The target is a SWIM-type domain-containing protein from Paraburkholderia xenovorans.

Target sequence: MNGKSDVNTPKKLHLLTESEMNEIMFHVQGSSDEPYEVVFRRQPVGFTASCTCVAGANGQSCKHRINLILGVTTDVVSGNISAIPLIQSWVSGSAYETAAAQLFQAEQEFEQVKKRVAQSRKLVGLALRSGDIT

Starting minibinder: MAAAAAGGYTPDERRFLRLMEQVIAYRERHPERIPEDESVEEFLRYFAVALRIAAERRGERDEERVRRRIERLLRRLRRRWARVLRRARRRR

A model of the two together, with the target as the first chain:
């Protein structure tokens, strides 16, 4: 209407409505043609997340949610990927964060053990090949 | 002691910066995915809110210090994003 002259003044920014403060939907490309709907909802402590994929519908975890929580954006096809830091800010204090942190630590320890096993196998193989026992 | 930060970013700030850099890189590769009506301020709003939530969660009480840290981070991303926008809008 009156946005003629100096009105590169931004439209009134709808910075965050109450709904946008509490719920964000992403579209994530998976194996089907139709992207999955991944919805994050803020809770008083932490958050919840749902996904329309088969695993999510069956109450199981799925990579579509875990990847977003870890900040992996490669499969996100909705235009709101700039909102991912907001859901990351919700992760603190959630039951999921606690479980994910425990899983991450366990996986790190497993990788270290895997490396030691591989190194030990290499050394045994070398010793057997050379015939050197000392 | 050995893990003491050098006075740089907090872990949350580093994480959120990295995420926004990934968003910028994605849009550099897919400029058709950049919304035409999105201002620089709109691009940064979720990042700014995330930083404030993280500061509150850390129990930081000096609101002016928090504000200055957030403004510094926004300025860094604003410069980066403005360059990307200019290149995308000139490219044909």
């Amino acid at each position: 209407m009156n946005g003629k002259s100096d009105v590169n003044t931004p439209k009134k920014l709808h910075l965050l409505t109450e709904s946008e403060m509490n719920e964000i939907m992403f579209h994530v490309q998976g194996s089907s043609d139709e992207p999955y709907e991944v919805v994050f909802r803020r809770q008083p402590v932490g958050f919840t997340a749902s996904c329309t994929c088969v695993a999510g519908a069956n109450g199981q975890s799925c990579k579509h949610r875990i990847n977003l929580i870890l900040g992996v954006t490669t499969d996100v096809v909705s235009g709101n990927i700039s909102a991912i830091p907001l859901i990351q800010s919700w992760v603190s204090g959630s039951a999921y964060e606690t479980a994910a942190a425990q899983l991450f630590q366990a996986e790190q320890e497993f990788e270290q053990v895997k490396k030691r096993v591989a190194q030990s196998r290499k050394l045994v193989g070398l010793a057997l090949r050379s015939g050197d026992i000392t | 002691m050995a893990a003491a930060a050098a006075g740089g970013y907090t872990p949350d700030e580093r994480r959120f910066l990295r995420l926004m850099e990934q968003v910028i890189a994605y849009r550099e590769r897919h400029p058709e995915r950049i919304p035409e009506d999105e201002s620089v301020e709109e691009f940064l709003r979720y990042f700014a809110v995330a930083l404030r939530i993280a500061a509150e969660r850390r129990g930081e009480r000096d609101e002016e210090r928090v504000r200055r840290r957030i403004e510094r981070l926004l300025r860094r991303l604003r410069r980066r994003w403005a360059r990307v926008l200019r290149r995308a809008r000139r490219r044909r």

All structures and outcomes below are predictions from a model, and none has been checked by experiment.

Round 1 makes three substitutions in the binder: Phe16→Lys, Leu19→His and Ala50→Gly. Phe16 and Leu19, on helix 1, both lie against target Pro85 and Gln88, while Ala50 meets Pro85 from helix 2. The variant is expected to be a far weaker binder, and it cannot be placed reliably on the target. Stripping nonpolar cover from the proline is a likely cause.

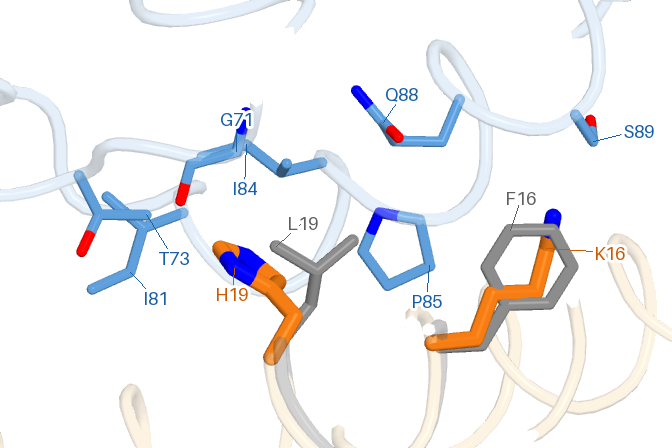
Leu19→His and Phe16→Lys overlaid on the earlier pose near target Ile84, Pro85, Gln88 and Ser89, with old side chains gray, new ones orange and target residues blue. In every panel, a dashed line is a polar contact in that particular model; the text counts only contacts that most of the models share.

Round 2 pairs Glu41→Arg with Ile53→Met on helix 2. Glu41 has no lasting contact, and Ile53 rests on target Ser89. The pair is expected to reduce affinity sharply, leaving the binding mode uncertain. Either the charge reversal or the exchange of a branched side chain for a flexible one could be responsible.

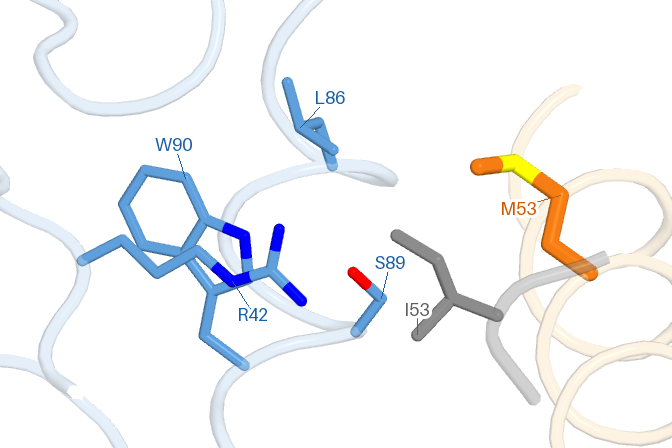
Ile53→Met beside target Arg42, Leu86, Ser89 and Trp90.

Round 3 tries Arg33→Glu and Phe43→Arg. Arg33, in a binder loop, hydrogen-bonds to the backbone of target Val77, and Phe43 lies against target Ser82. By the score the result is far inferior, with no dependable placement. Glutamate cannot donate that hydrogen bond, and arginine puts a charge where a nonpolar ring was, so both may contribute.

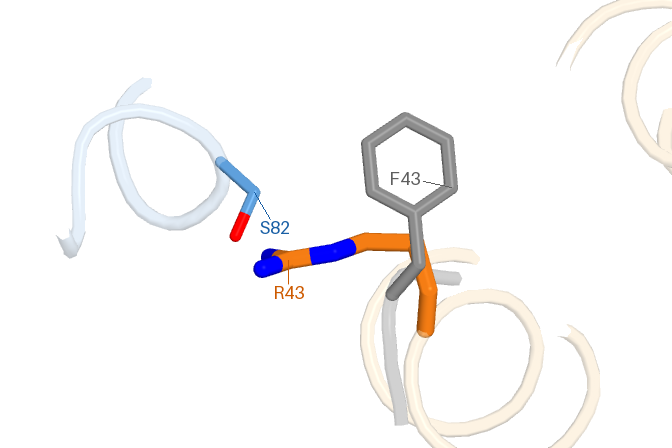
Phe43→Arg overlaid on the earlier pose at target Ser82.

In round 4, the substitutions are Gln22→Leu and Glu42→His. Gln22 only grazes target Gly71 and Thr73, and Glu42 has no regular partner. A much weaker binder is expected, and its position is unresolved. Such marginal contacts do not explain the loss.

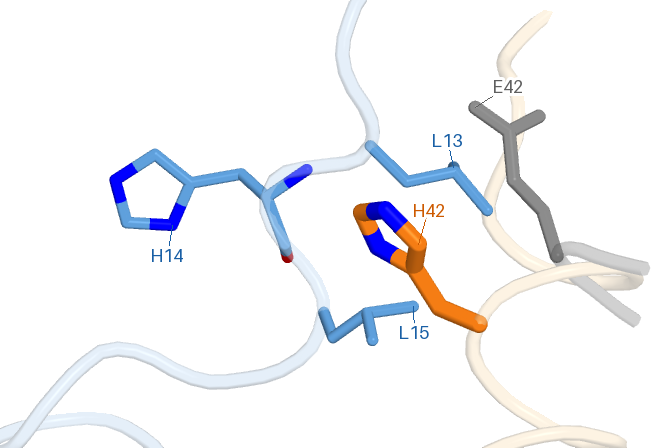
Glu42→His overlaid on the earlier pose near target Leu13, His14 and Leu15.

Round 5 combines Met20→Ala, Glu41→Arg and Tyr46→Asn. Met20 touches target Pro85, Glu41 is free, and Tyr46 spans target Leu16, Ser82, Ala83 and Leu86. Together these are expected to reduce affinity greatly, and no trustworthy complex emerges. Shortening the side chains at 20 and 46 probably leaves gaps against the target.

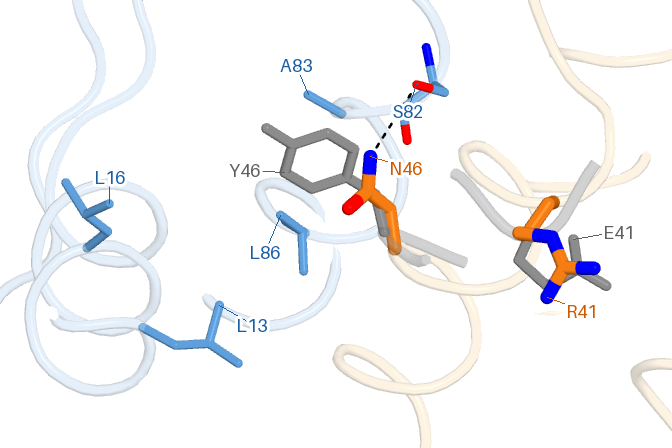
Tyr46→Asn and Glu41→Arg with target Leu13, Leu16, Ser82, Ala83 and Leu86.

Round 6 introduces Phe16→Asp, Gln22→Glu and Glu42→Lys. Of the old residues, only Phe16 is well engaged, covering target Pro85, Gln88 and Ser89. The variant is far inferior by the score and has no clear binding mode. A short, charged aspartate is probably a poor replacement for a ring lying flat on this surface.

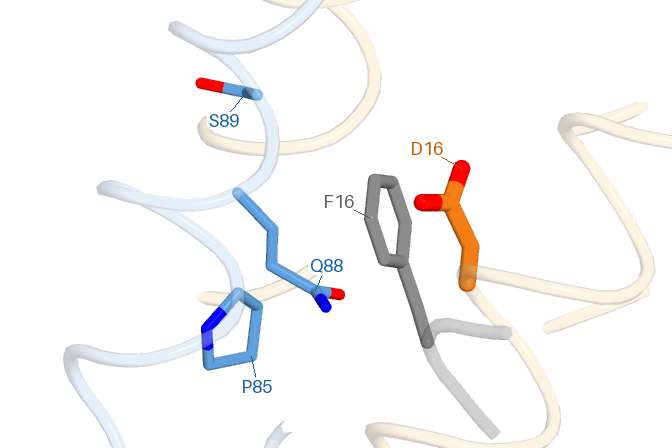
Phe16→Asp facing target Pro85, Gln88 and Ser89.

Round 7 brings Met20→Ile, Tyr26→Phe and Glu42→Leu. Met20 sits on target Pro85 and Tyr26 on target Ile81, while Glu42 has no steady contact. This is expected to be a much weaker binder, without a reliable placement. Both contacting positions keep similar chemistry, so the cause is unclear.

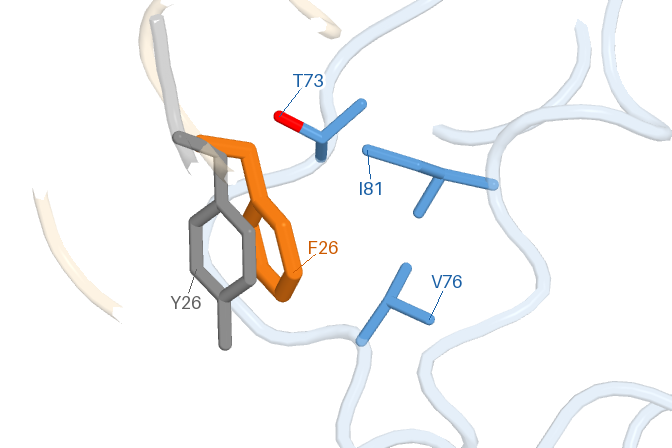
Tyr26→Phe near target Thr73, Val76 and Ile81.

Round 8 tests Gln22→Arg, at the fringe near target Gly71 and Thr73, with Tyr46→Gln, where the ring reaches target Leu16, Ser82, Ala83 and Leu86. The substitutions are expected to reduce affinity steeply, and the docking is uncertain. Glutamine likely cannot fill the largely nonpolar space that tyrosine occupies.

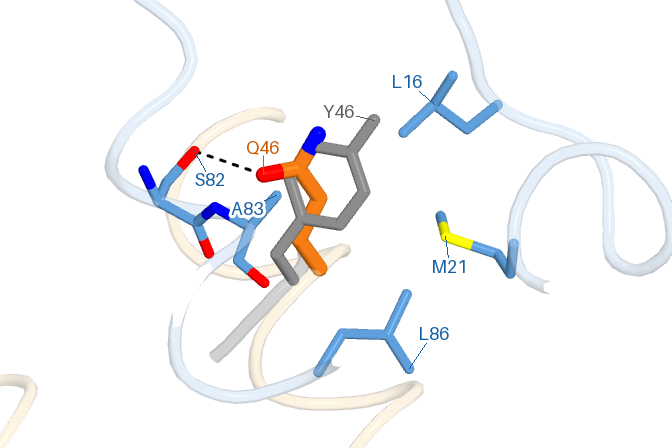
Tyr46→Gln among target Leu16, Met21, Ser82, Ala83 and Leu86.

For round 9, the substitutions are Arg27→Glu, Phe43→Tyr and Ile53→Val. Arg27 brushes target Gly79, Phe43 meets target Ser82, and Ile53 meets target Ser89. The design is far inferior by the score, and its place on the target is in doubt. Valine's shorter reach may matter, but so may the added hydroxyl or the reversed charge.

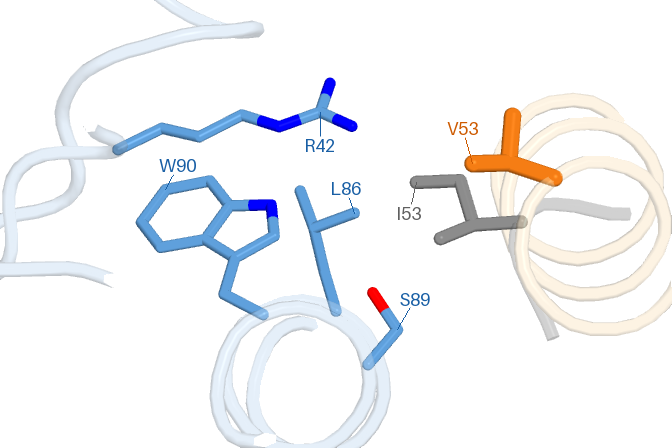
Ile53→Val overlaid on the earlier pose by target Arg42, Leu86, Ser89 and Trp90.

Round 10 makes Ala4→Leu, in a loop without steady target contact, and Tyr26→Gln, where the ring leans on target Ile81. The pair is expected to enhance affinity and is carried forward in the best design so far. Gln26 lies against target Thr73 and hydrogen-bonds to both its side chain and its backbone, while Leu4 stays unengaged. Binder Arg45 gains target Met21, although binder Leu19, Arg33 and Tyr46 let go of target Gly71, Val77 and Leu16, respectively. An amide suits an exposed polar loop, making Gln26 the likelier contributor, but neither substitution is tested alone.

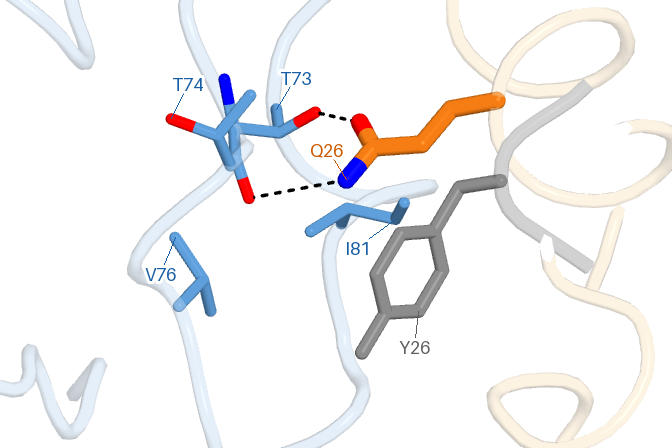
Tyr26→Gln with target Thr73, Thr74, Val76 and Ile81.

Round 11 adds Leu19→Val, Val23→Ile and Ala48→Val. Leu19 touches target Ile84, Pro85 and Gln88, Val23 touches target Ile81 and Ser82, and Ala48 touches target Leu13. The result is expected to be a stronger binder and becomes the best design so far, with all three retained. Val19 keeps Ile84 and Pro85, Ile23 keeps Ile81, and Val48 has no steady contact. Binder Arg57 gains a hydrogen bond to the backbone of target Ser89, while binder Gln26 and Arg15 lose theirs to target Thr73 and Gln88. A smaller residue at 19 with a larger one at 23 may seat helix 1 better on the nonpolar patch.

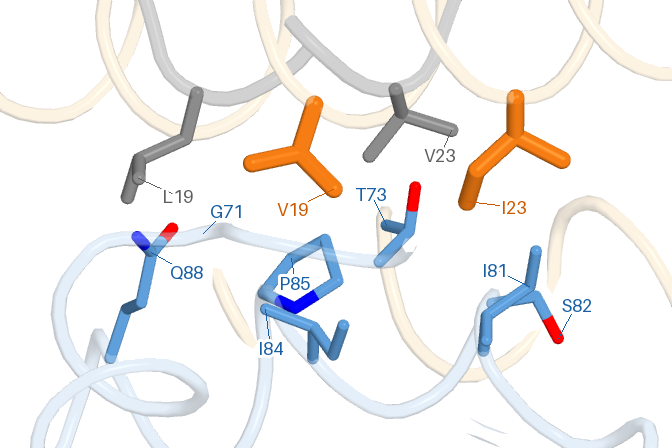
Leu19→Val and Val23→Ile against target Ile81, Ser82, Ile84, Pro85 and Gln88.

Round 12 couples Phe43→Asn, opposite target Ser82, with Ala82→Tyr on binder helix 3, which has no steady contact there. Expected affinity is essentially unchanged, and neither is kept. Asn43 stays against the serine and hydrogen-bonds to it, while the new tyrosine finds no partner. The binder shifts, its Gln26 bonding to target Thr73 again as its Tyr46 loses target Ile24 and its Arg57 loses the Ser89 bond. These gains and losses may cancel.

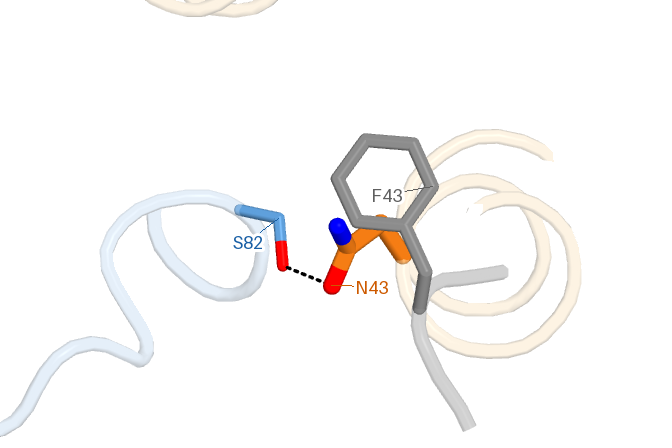
Phe43→Asn next to target Ser82.

Round 13 applies Ile23→Val, Ala25→Gly and Tyr46→Phe to the best design so far. Ile23 contacts target Ile81, Ala25 is unengaged, and Tyr46 lies on target Ile24, Ser82, Ala83 and Leu86. The variant is far inferior by the score. Val23 and Phe46 keep the same partners, but the binder moves, and its Arg57 loses the bond to target Ser89 while its Gln26 regains one to target Thr73. The contacts explain little; the missing hydroxyl or a helix loosened by glycine could be involved.

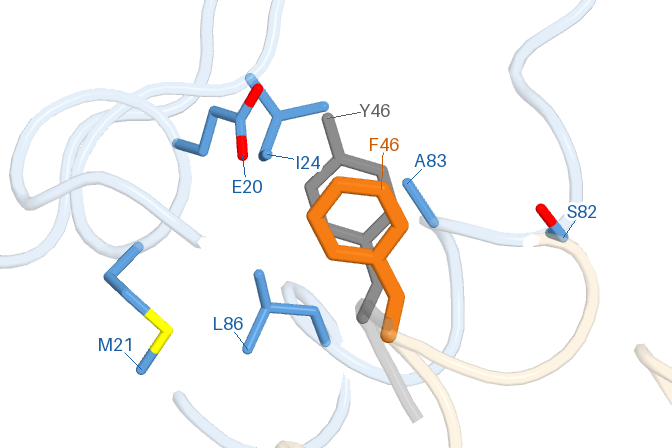
Tyr46→Phe with target Glu20, Met21, Ile24, Ser82, Ala83 and Leu86.

In round 14, Phe16→Met and Tyr46→Arg replace the rings on target Pro85, Gln88 and Ser89 and on target Ile24, Ser82, Ala83 and Leu86, alongside Val40→Pro at an unengaged position in helix 2. A far weaker binder is expected. In a shifted pose, Met16 loses Gln88 and Arg46 holds only Ser82, now with a hydrogen bond. New polar links, including a salt bridge from binder Glu56 to target Arg42, apparently cannot make up for the lost packing, and proline may also strain the helix.

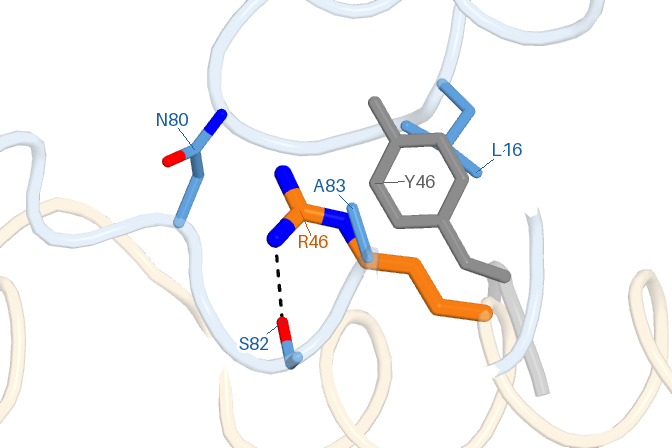
Tyr46→Arg near target Leu16, Asn80, Ser82 and Ala83, with the old binder overlaid on the new pose.

Round 15 joins Met20→Phe, Tyr46→Phe and Arg86→Leu. Met20 rests on target Pro85, Tyr46 covers target Ile24, Ser82, Ala83 and Leu86, and Arg86 on helix 3 has no steady partner. The set is expected to reduce affinity heavily. The binder shifts, Phe20 no longer holds Pro85, and Phe46 trades Ile24 for target Met21, while binder Gln22 and Gln26 bond to target Thr73. A rigid ring may fit poorly at 20, though the tyrosine hydroxyl is also missing, as in round 13.

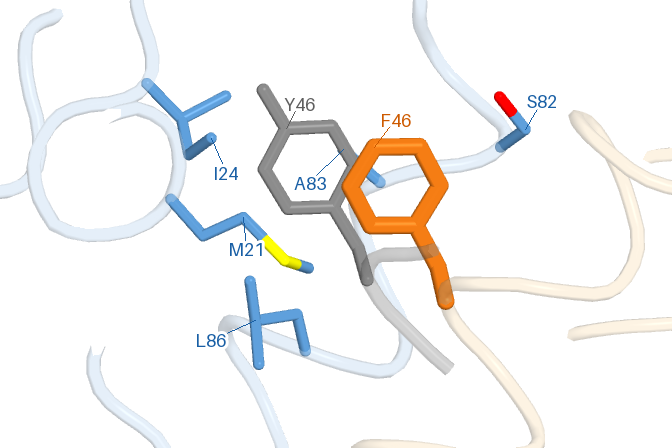
Tyr46→Phe beside target Met21, Ile24, Ser82, Ala83 and Leu86.

Round 16 makes Val19→Leu and Ile53→Leu. Val19 sits on target Ile84 and Pro85, and Ile53 on target Arg42 and Ser89. By the score this design is inferior. Leu19 exchanges Ile84 for target Gln88, which binder Arg15 loses, and Leu53 keeps only Arg42. The hydrogen bonds from binder Gln26 to target Thr73 return, suggesting that they count for less than a close fit along the target helix.

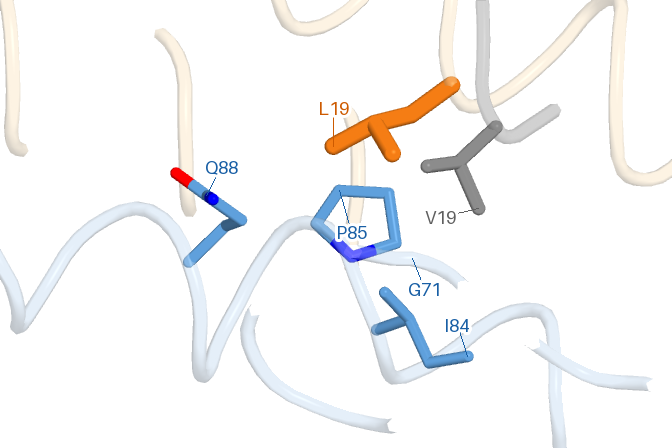
Val19→Leu facing target Gly71, Ile84, Pro85 and Gln88.

Round 17 tries Glu41→Asp, where the glutamate now lies against target Leu13, and Arg79→Lys, at an unengaged position on helix 3. The variant is about level by the score and is not adopted. The shorter Asp41 only skims Leu13, and Lys79 has no steady contact. Both substitutions preserve charge, and the Leu13 contact seems to matter little.

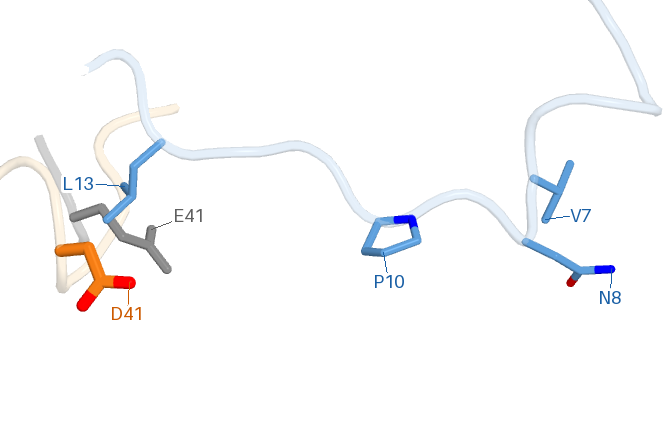
Glu41→Asp near target Val7, Asn8, Pro10 and Leu13.

Round 18 combines Val19→Ile, Ile23→Val and Arg78→Lys. Val19 touches target Ile84 and Pro85, Ile23 touches target Ile81, and Arg78 on helix 3 has no regular partner. The combination is expected to reduce affinity. The binder shifts, with Ile19 also reaching target Gly71, and both Val23 and binder Met20 reaching target Ser82. Added contacts need not mean a better fit, and reversing the size changes of round 11 may unseat helix 1.

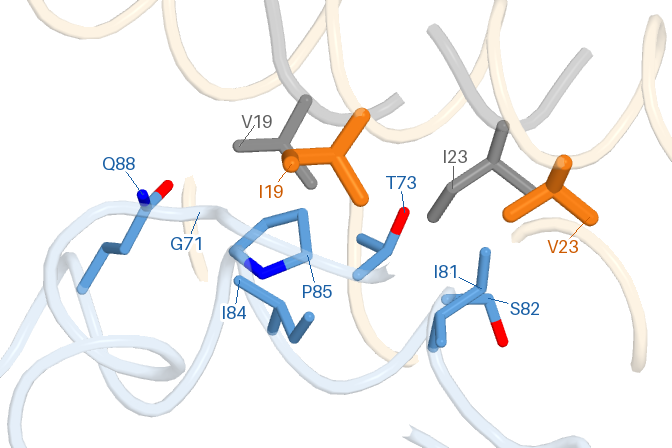
Val19→Ile and Ile23→Val with target Gly71, Ile81, Ser82, Ile84 and Pro85.

The best design overall is that of round 11, carrying Ala4→Leu, Leu19→Val, Val23→Ile, Tyr26→Gln and Ala48→Val. It is expected to be a far stronger binder than the starting design, and its interface is modelled with confidence.

Final sequence: MAALAAGGYTPDERRFLRVMEQIIAQRERHPERIPEDESVEEFLRYFVVALRIAAERRGERDEERVRRRIERLLRRLRRRWARVLRRARRRR

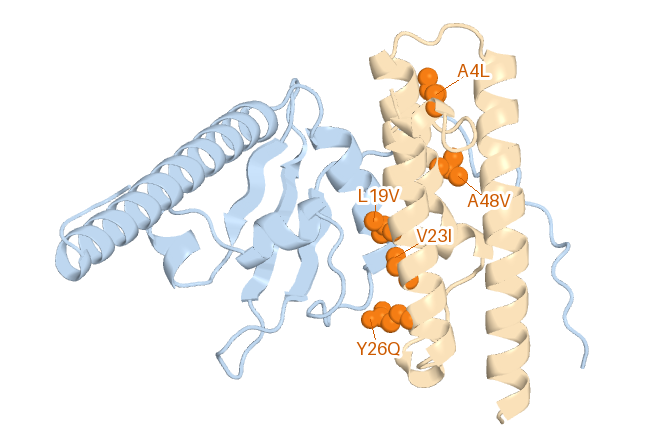
The final complex, with the target pale blue, the binder pale orange and the side chains that differ from the start as orange spheres.

The predictions favor a binder that lays two helices along the target helix from Ile81 to Trp90. Binder Phe16, Val19, Met20 and Ala50 enclose target Pro85 with nonpolar side chains, and binder Ile23 covers target Ile81. The preferred pattern is an aromatic ring at 16, a flexible methionine at 20, and a small branched residue at 19 paired with a larger one at 23. On helix 2, tyrosine is favored at 46, over target Ile24, Ser82, Ala83 and Leu86, and isoleucine at 53, against target Arg42 and Ser89. Binder Val49 adds nonpolar contact with target Met21 and Leu86.

Polar residues suit the rim, where binder Arg45 forms a salt bridge with target Glu20 and binder Arg57 bonds to the backbone of target Ser89, despite the like charge of target Arg42 nearby. Glutamine at 26 is part of the favored design, though its bonds to target Thr73 appear dispensable. Asparagine at 43 and aspartate at 41 seem tolerated.

The predictions argue against charged or small polar residues at 16 and 46, and against trading close packing for extra hydrogen bonds. Every variant that replaces Phe16, Met20, Tyr46 or Ile53 is expected to bind more weakly, even with a similar side chain. Because these substitutions always come with others, the preferences at individual positions remain inferences.